Shaping a helical minibinder against a NifX family protein

The target is a predicted Fe-Mo cluster-binding protein of the NifX family, from Sharpea. Its binding site comprises a loop, the helix that follows it and a second helical stretch nearby. The binder is a 69-residue minibinder that lays two helices across this surface.

Target sequence: MKIAVPFENENVYSDFGSAKQFKVYNIEDQSIKSTQILDTKGIKFGALAVLLNEHDVKLVLLDEVSKGSASALKTNGIQYEEHVTGNCDSCVKEYLSREE

Starting binder sequence: SNQEEIEKLVKEIAKIVYEIIRPLIRLYLKLREKSGGNGKMKKRIERILKAINKLSEPLDKLVDKVKNN

This is the structural model for those sequences.
């Protein structure tokens, strides 16, 4: 499965709807198999949920998100956790450790 | 209630709008990938991006307002 995080300088970017990049983690067997940086290319707001769905993202770990963009994620089959901050790799590893 | 009906209708509208946005995003990304800076193609790419964002931004704001009362 794929997890995405709004990304800036190795850290979670604070605002989902205006993120310029996402770090996308390919997860297999509760471990990170690969990562890629996804440039939003100027796509903003709820359209980002469609972009992430097109890249097979199933979960977003994010800091802040508007209710509209959160609804867009759900409508496009993407779950999310709020108030995630700090180093992106650390956040994903912490998430995976809770899933055991 | 009228509030529940409004929220359901807004969600139904949102689904339709995202299904319009999806092929626009696919086209936008494909054209950006193929573009070599052609003036006509550059304007077309910019119009598609504007269409994507002009569909999604008001929808986000509408959903925010409906859910926030």
């Amino acid at each position: 499965m794929k997890i995405a995080v709004p990304f800036e300088n190795e850290n979670v970017y604070s605002d989902f709807g205006s993120a310029k990049q996402f770090k996308v983690y390919n997860i297999e067997d509760q471990s990170i198999k690969s990562t890629q940086i996804l440039d939003t290319k100027g796509i903003k707001f709820g359209a980002l949920a469609v972009l992430l769905n097109e890249h097979d993202v199933k979960l977003v770990l994010l800091d802040e998100v508007s209710k509209g963009s959160a609804s867009a994620l759900k409508t496009n089959g993407i779950q999310y956790e709020e108030h995630v901050t700090g180093n992106c790799d650390s956040c994903v590893k912490e998430y995976l450790s809770r899933e055991e | 209630s009228n509030q529940e009906e409004i929220e359901k209708l807004v969600k139904e509208i949102a689904k339709i709008v995202y299904e319009i946005i999806r092929p626009l995003i696919r086209l936008y990304l494909k054209l950006r990938e193929k573009s070599g800076g052609n003036g006509k193609m550059k304007k077309r790419i910019e119009r598609i991006l504007k269409a994507i964002n002009k569909l999604s931004e008001p929808l986000d704001k509408l959903v925010d307002k409906v859910k926030n009362n």

All structures and outcomes here are computed predictions, untested by experiment.

The binder's first helix covers the target's hydrophobic I43, A47, V50 and L51 and reaches its acidic E54. The second follows the target's K41 to F45 loop and continues toward its S66 to S69. Each mutant is compared with the template, the best design so far, which is initially the starting sequence. Mutations are always in the binder.

The L29K, L49F and V63A mutations together severely compromise predicted affinity. Binder L29 loses its contact with target K41 on becoming lysine, and A63 hardly reaches target G68. The bulkier F49 meets target K41 and I43 instead of G42 and I43, while binder Y28 and S56 lose their hydrogen bonds to the loop backbone. The fit along the loop seems disturbed, though no single mutation can be blamed.

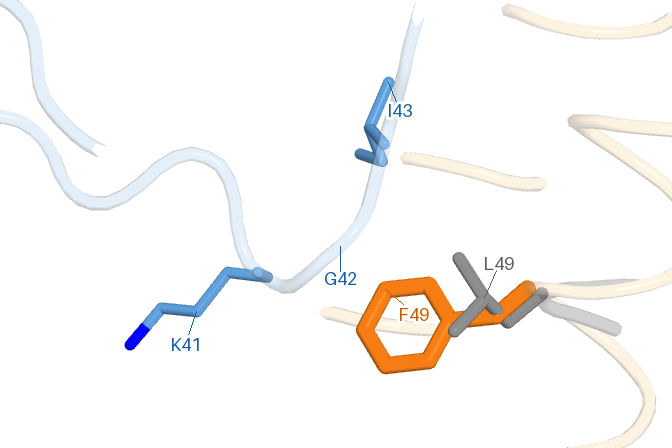
L49F beside target K41, G42 and I43, with the old side chain in gray, the new one in orange and target residues in blue. In every panel, a dashed line is a polar contact in that particular model; the description keeps to bonds found in a majority of the models.

In the E57R mutant, predicted recognition of the target is poorer than in the template. The glutamate lies against target F45, whereas the arginine only grazes it. Arginine can interact well with an aromatic ring, but here reduced contact may be the cost.

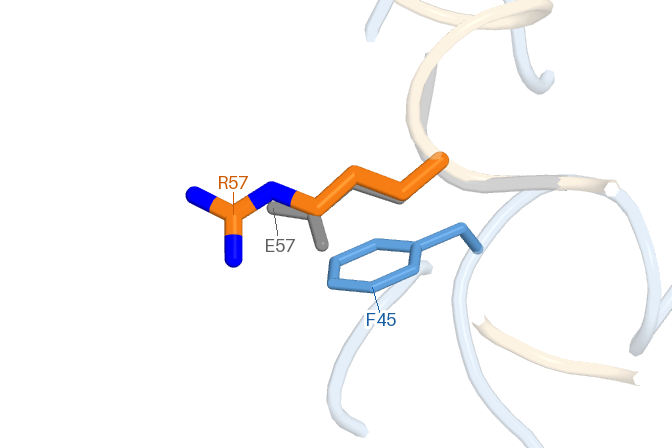
E57R beside target F45.

For predicted binding, the combination of D60V, K67F and N68S is roughly neutral. Valine keeps contact with target G68 but gives up F45 and the aspartate's hydrogen bonds to the G46 backbone and S69. Binder S68 loses the hydrogen bond to target K67, while binder F67 forms one through its backbone and Y18 gains contact with target G46. These gains may offset the losses.

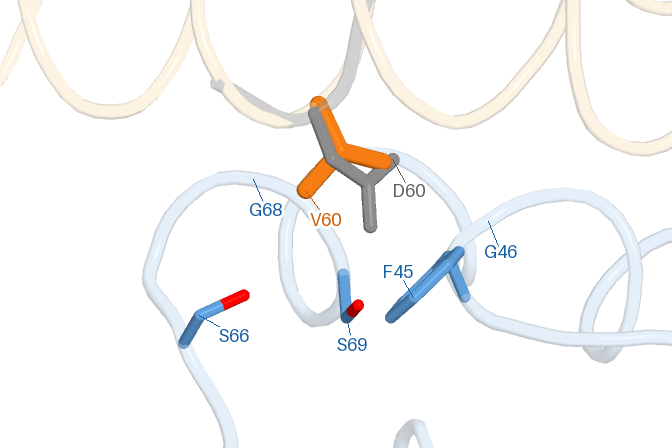
D60V with target F45, G46, S66, G68 and S69.

With R22Y, Y28E and D60L, the prediction is greatly reduced binding. The mutant cannot be placed reliably on the target, so its contacts are unknown. All the replaced side chains donate or accept hydrogen bonds in the template: R22 with target N53 and N76, Y28 with the K41 backbone, and D60 with the G46 backbone and S69.

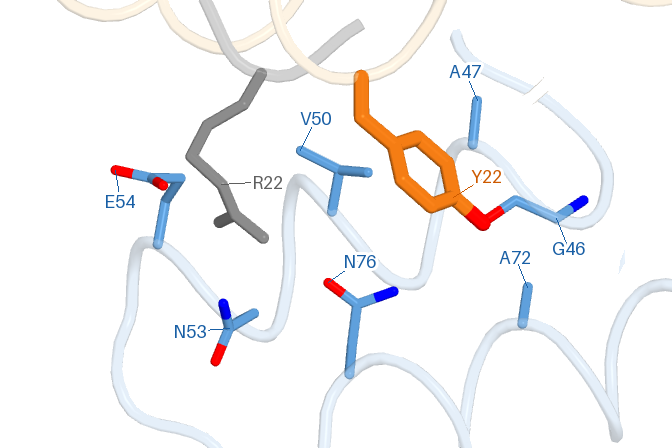
R22Y with target G46, A47, V50, N53, E54, A72 and N76.

Modelling R22Y, R32K and D60N suggests far poorer binding, again without a dependable complex. R32K retains a positive charge and D60N retains the side chain's size, which casts suspicion on the less conservative R22Y.

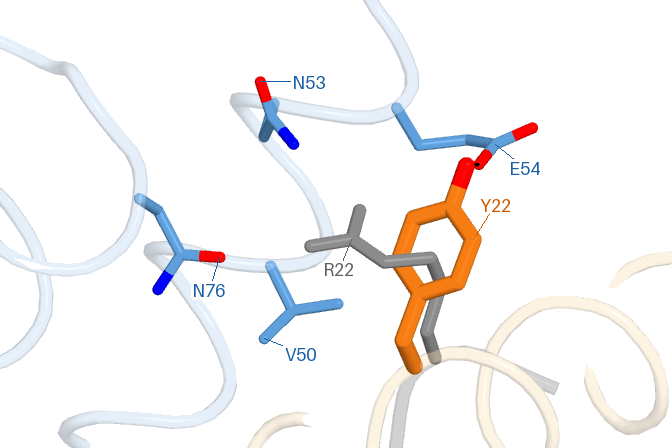
R22Y, from the mutant also carrying R32K and D60N, with target V50, N53, E54 and N76.

The R22Y mutation alone severely compromises predicted affinity and leaves the binding mode uncertain. It is therefore sufficient to account for the two preceding results. The arginine's aliphatic stem rests on target V50, while its guanidinium group forms a salt bridge with E54 and hydrogen bonds with N53 and N76. A rigid, uncharged tyrosine presumably cannot reproduce this network.

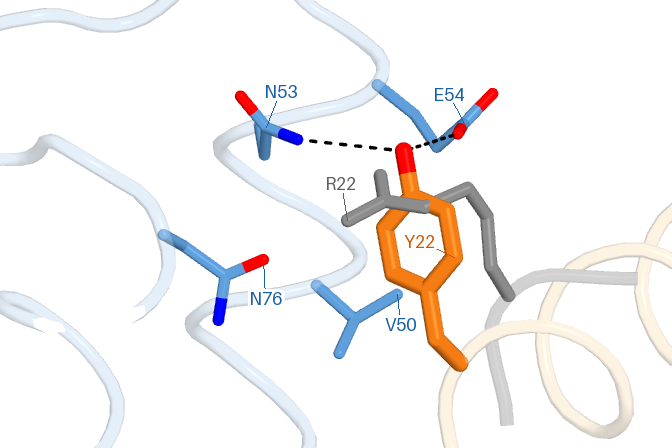
R22Y as a single mutation, with target V50, N53, E54 and N76.

In the R22I, R32Y and D64S mutant, predicted recognition is far poorer than in the template, and no trustworthy placement emerges. Isoleucine offers none of R22's polar interactions, a likely cause. Replacing R32 beside target K41, or D64 where it bonds to the backbone of target K67 and G68, may also contribute.

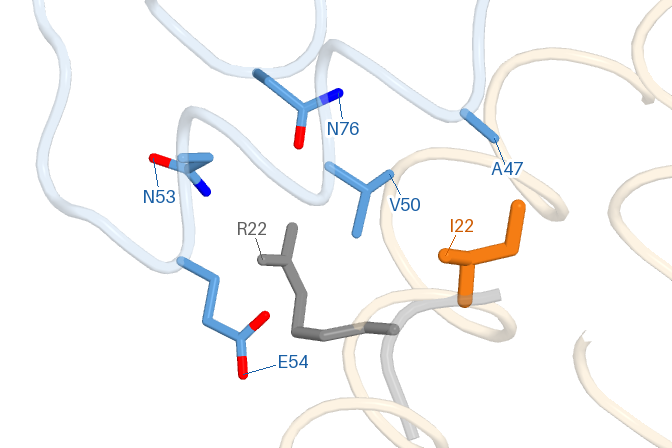
R22I with target A47, V50, N53, E54 and N76.

For predicted binding, Y28K with L49V and E57P is detrimental. Each new side chain retains its hydrophobic contacts, and a few others appear, but K28 lacks the tyrosine's hydrogen bond to the target K41 backbone. Binder I25 also loses target I43, and D60 loses its bond to the target G46 backbone. Proline cannot donate a helical backbone hydrogen bond and may distort the second helix.

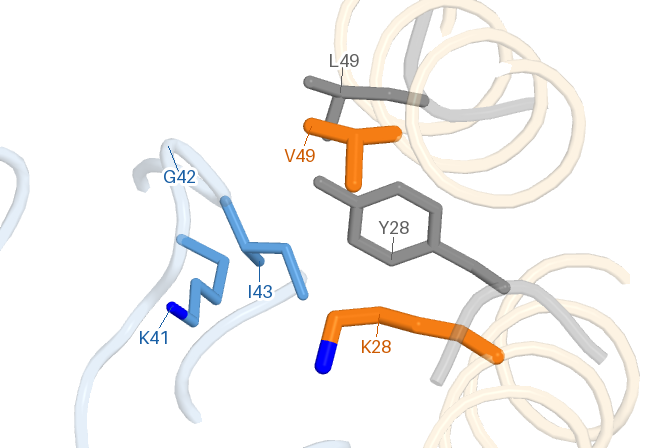
L49V and Y28K beside target K41, G42 and I43.

With Y28Q, L29D and I52L, the prediction is sharply reduced binding, with no reliable complex to inspect. In the template, Y28 and L29 lie against target K41, and I52 just brushes target I43 and A47. Making both first-helix residues polar may strip away useful hydrophobic cover, but the cause is unresolved.

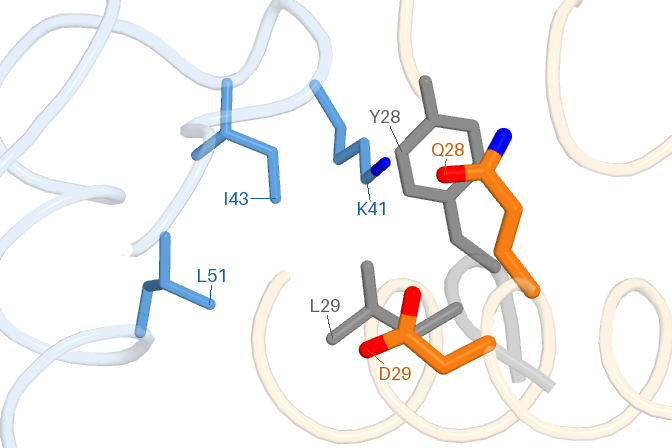
Y28Q and L29D near target K41, I43 and L51, with the mutant superimposed on the template's pose.

Modelling K15A suggests essentially unchanged binding. Lysine and alanine both make only marginal contact with target T75, so this peripheral side chain appears to contribute little.

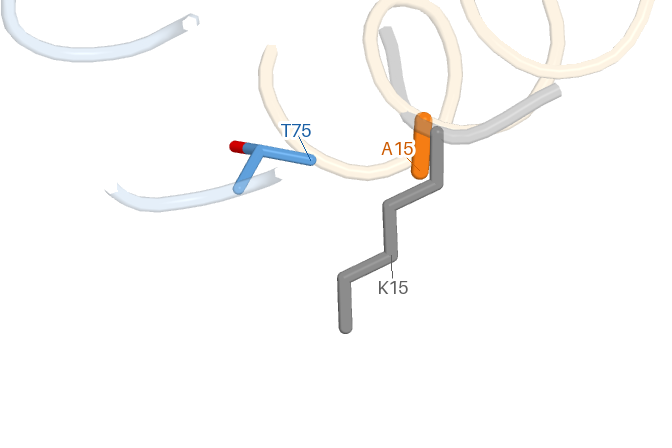
K15A beside target T75.

The Y28N mutation spares predicted affinity. Asparagine abandons the tyrosine's contacts with target K41 and I43, but binder R32 now hydrogen bonds to the K41 backbone and D60 to the target S69 backbone. Such compensation may explain why the ring is dispensable, and it cautions against blaming position 28 for the earlier losses.

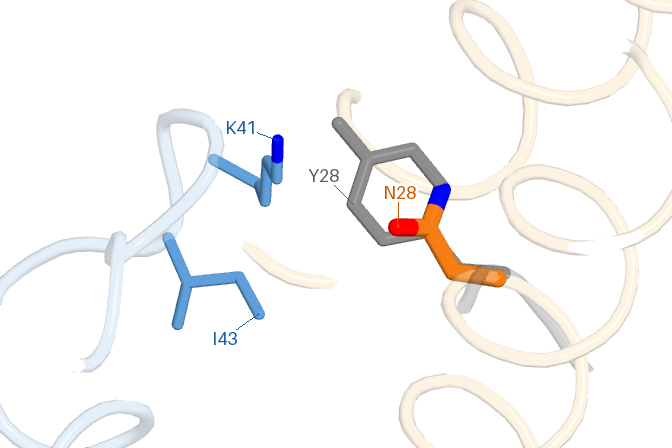
Y28N beside target K41 and I43.

In the I25V, V63M and N68H mutant, predicted recognition is much poorer than in the template. Binder I25 spans target I43, A47, V50 and L51, whereas the shorter valine reaches only V50. M63 shifts from target G68 to S71, and H68 loses the hydrogen bond to target K67. An underfilled hydrophobic patch is a plausible cause, although I25V is not tested alone.

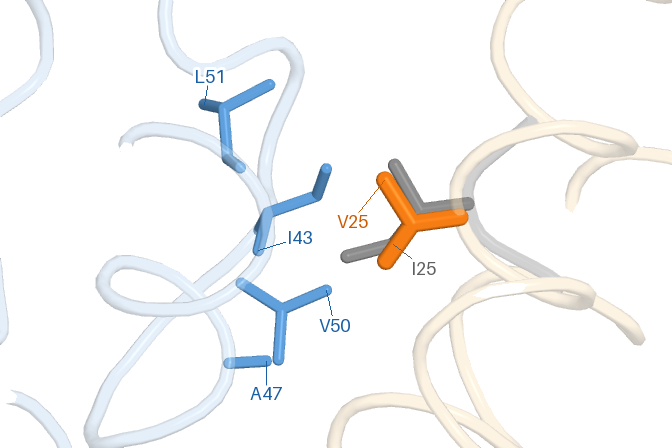
I25V with target I43, A47, V50 and L51.

For predicted binding, R32E is neutral. The arginine lies close to the like-charged target K41, so reversing the charge might seem attractive. The glutamate, however, makes no stable contact, and any relief from repulsion may be cancelled by lost packing. The starting sequence remains the template.

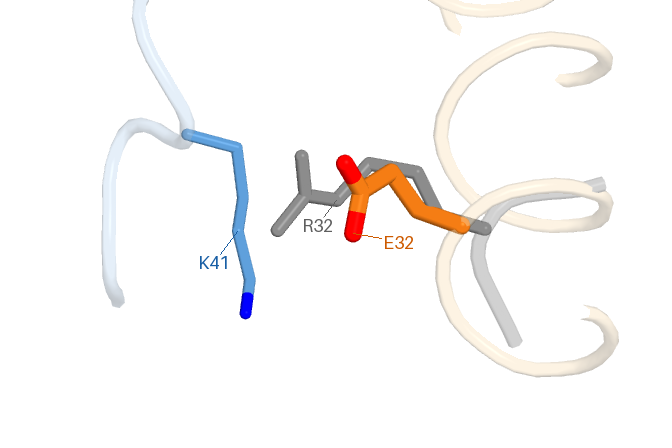
R32E beside target K41.

With S56A, the prediction is enhanced binding. Serine hydrogen bonds to the target K44 backbone and touches A47. Alanine gives up that bond but nestles against both F45 and A47. A methyl group probably suits this tight, hydrophobic spot better than a hydroxyl, and alanine also favors helix formation. This mutant becomes the template.

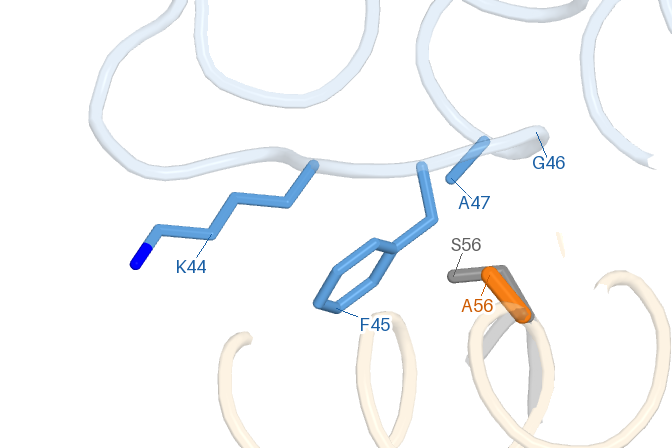
S56A with target K44, F45, G46 and A47.

Modelling Y18F, L49Q and A56E suggests far poorer binding. F18 preserves the contacts with target V50, A72 and T75. Q49 trades contact with target I43 for a hydrogen bond to the G42 backbone, and E56 bonds to the target G46 backbone, which binder D60 no longer does. The new bonds may not repay the cost of burying polar groups and crowding an acid in near D60.

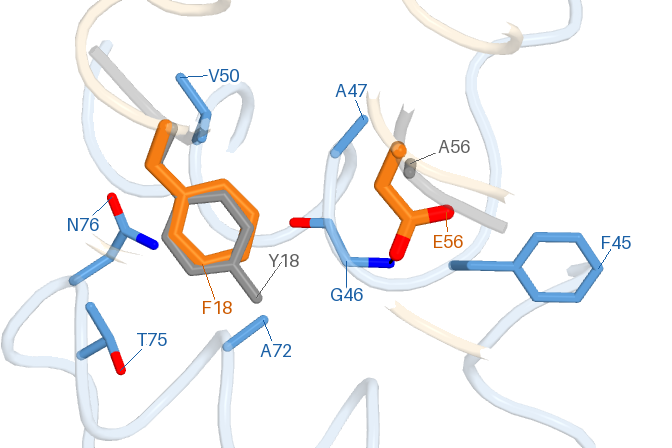
Y18F and A56E with target F45, G46, A47, V50, A72, T75 and N76.

The Y28R, D60S and K67D mutations together severely compromise predicted affinity, and the binder's position becomes uncertain. Arginine could bring another positive charge near target K41, and serine may be too short for D60's hydrogen bonds. Yet all these positions tolerate other substitutions in earlier mutants, so the explanation is tentative.

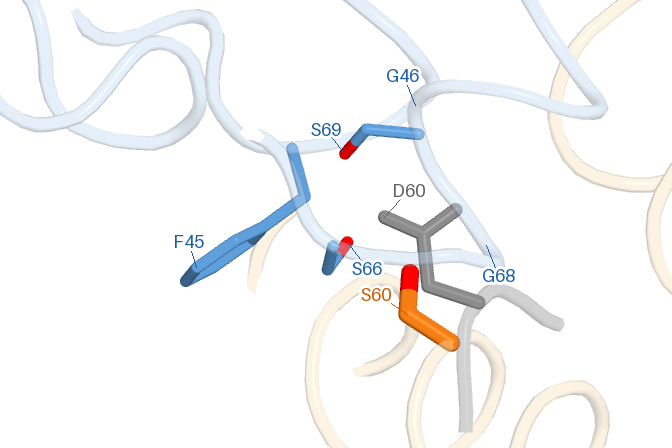
D60S with target F45, G46, S66, G68 and S69.

In the K11E, R47L and E57R mutant, predicted recognition is improved over the template. Neither position 11 nor 47 makes lasting contact with the target, before or after. R57 now lies against target F45, as the glutamate did, and binder N68 adds packing against target K67. E57R alone was unfavorable in the starting sequence, so its effect may depend on A56 or the accompanying mutations; the contacts do not settle this. All three are carried into the new template.

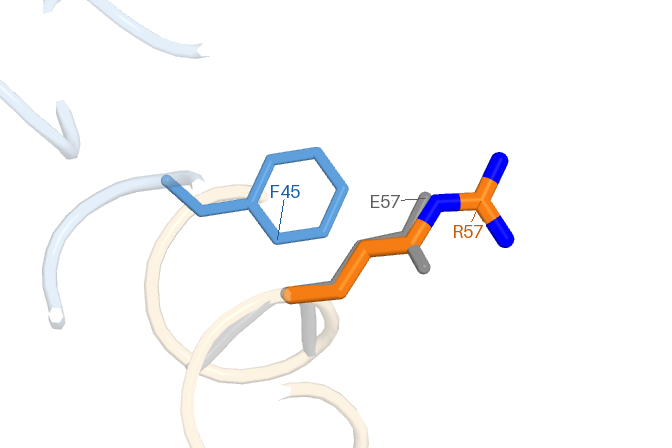
E57R, from the mutant also carrying K11E and R47L, beside target F45.

For predicted binding, L29F with K43R and D60V is detrimental. F29 extends from target K41 to I43 and L51, but binder I25 loses target A47, and binder position 43 stays clear of the interface. V60 touches target F45 and G68 without the aspartate's hydrogen bonds. Since D60V was tolerated in another combination, the loss may depend on its partners.

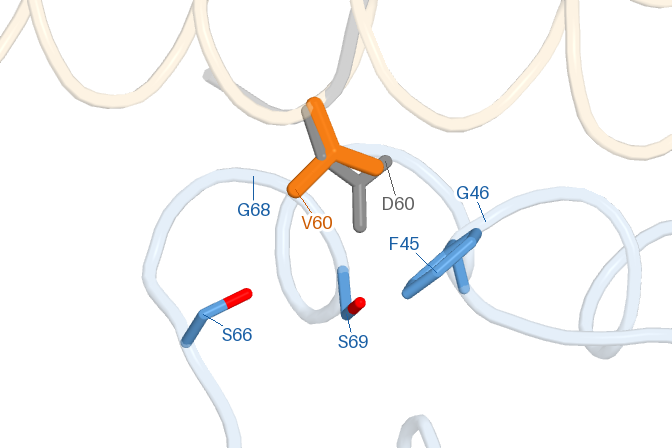
D60V, from the mutant also carrying L29F and K43R, with target F45, G46, S66, G68 and S69.

With D60E, the prediction is reduced binding. Glutamate keeps the hydrogen bonds to the target G46 backbone and S69 and adds one to S66. However, binder A56 loses target F45 and I21 loses target A47. The extra methylene may push the helices out of their close fit.

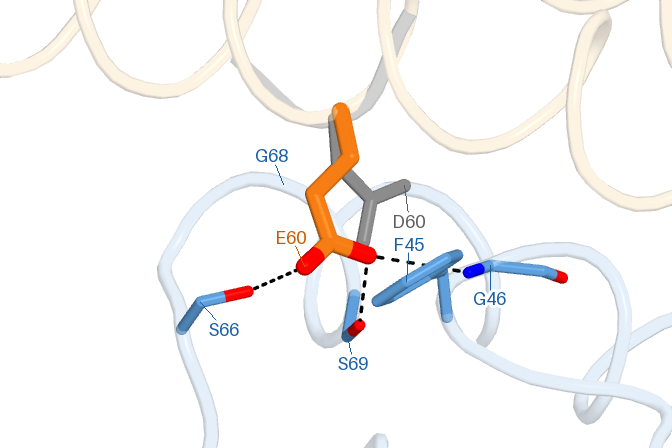
D60E with target F45, G46, S66, G68 and S69.

The best design overall carries K11E, R47L, S56A and E57R. It is predicted to bind better than the starting sequence, with a confidently modelled interface.

Final binder sequence: SNQEEIEKLVEEIAKIVYEIIRPLIRLYLKLREKSGGNGKMKKRIELILKAINKLARPLDKLVDKVKNN

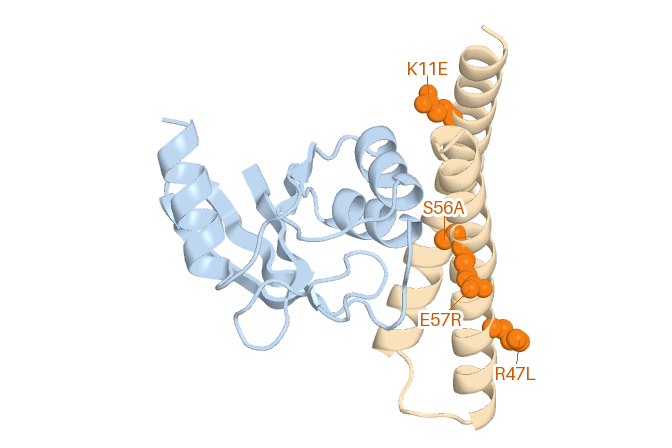
The final complex, with the target in pale blue, the binder in pale orange and side chains that differ from the start as orange spheres.

Against this target, the predictions most clearly favor arginine at binder position 22, engaging target E54, N53 and N76, and a small nonpolar alanine at 56, against target F45 and A47. Aspartate is preferred to glutamate at 60, where it bonds to target G46 and S69. Less direct evidence supports keeping hydrophobic I25 over the target's I43, A47, V50 and L51, with L29 and L49 along its loop. Binder positions 15, 28 and 32 tolerate the single substitutions tried, while R57 is favored only in combination. The predictions argue against uncharged replacements at 22 and, more tentatively, a shorter side chain at 25, polar or bulky ones at 49 and 56, and proline in the second helix. They favor a close hydrophobic fit over extra hydrogen bonds that disturb it.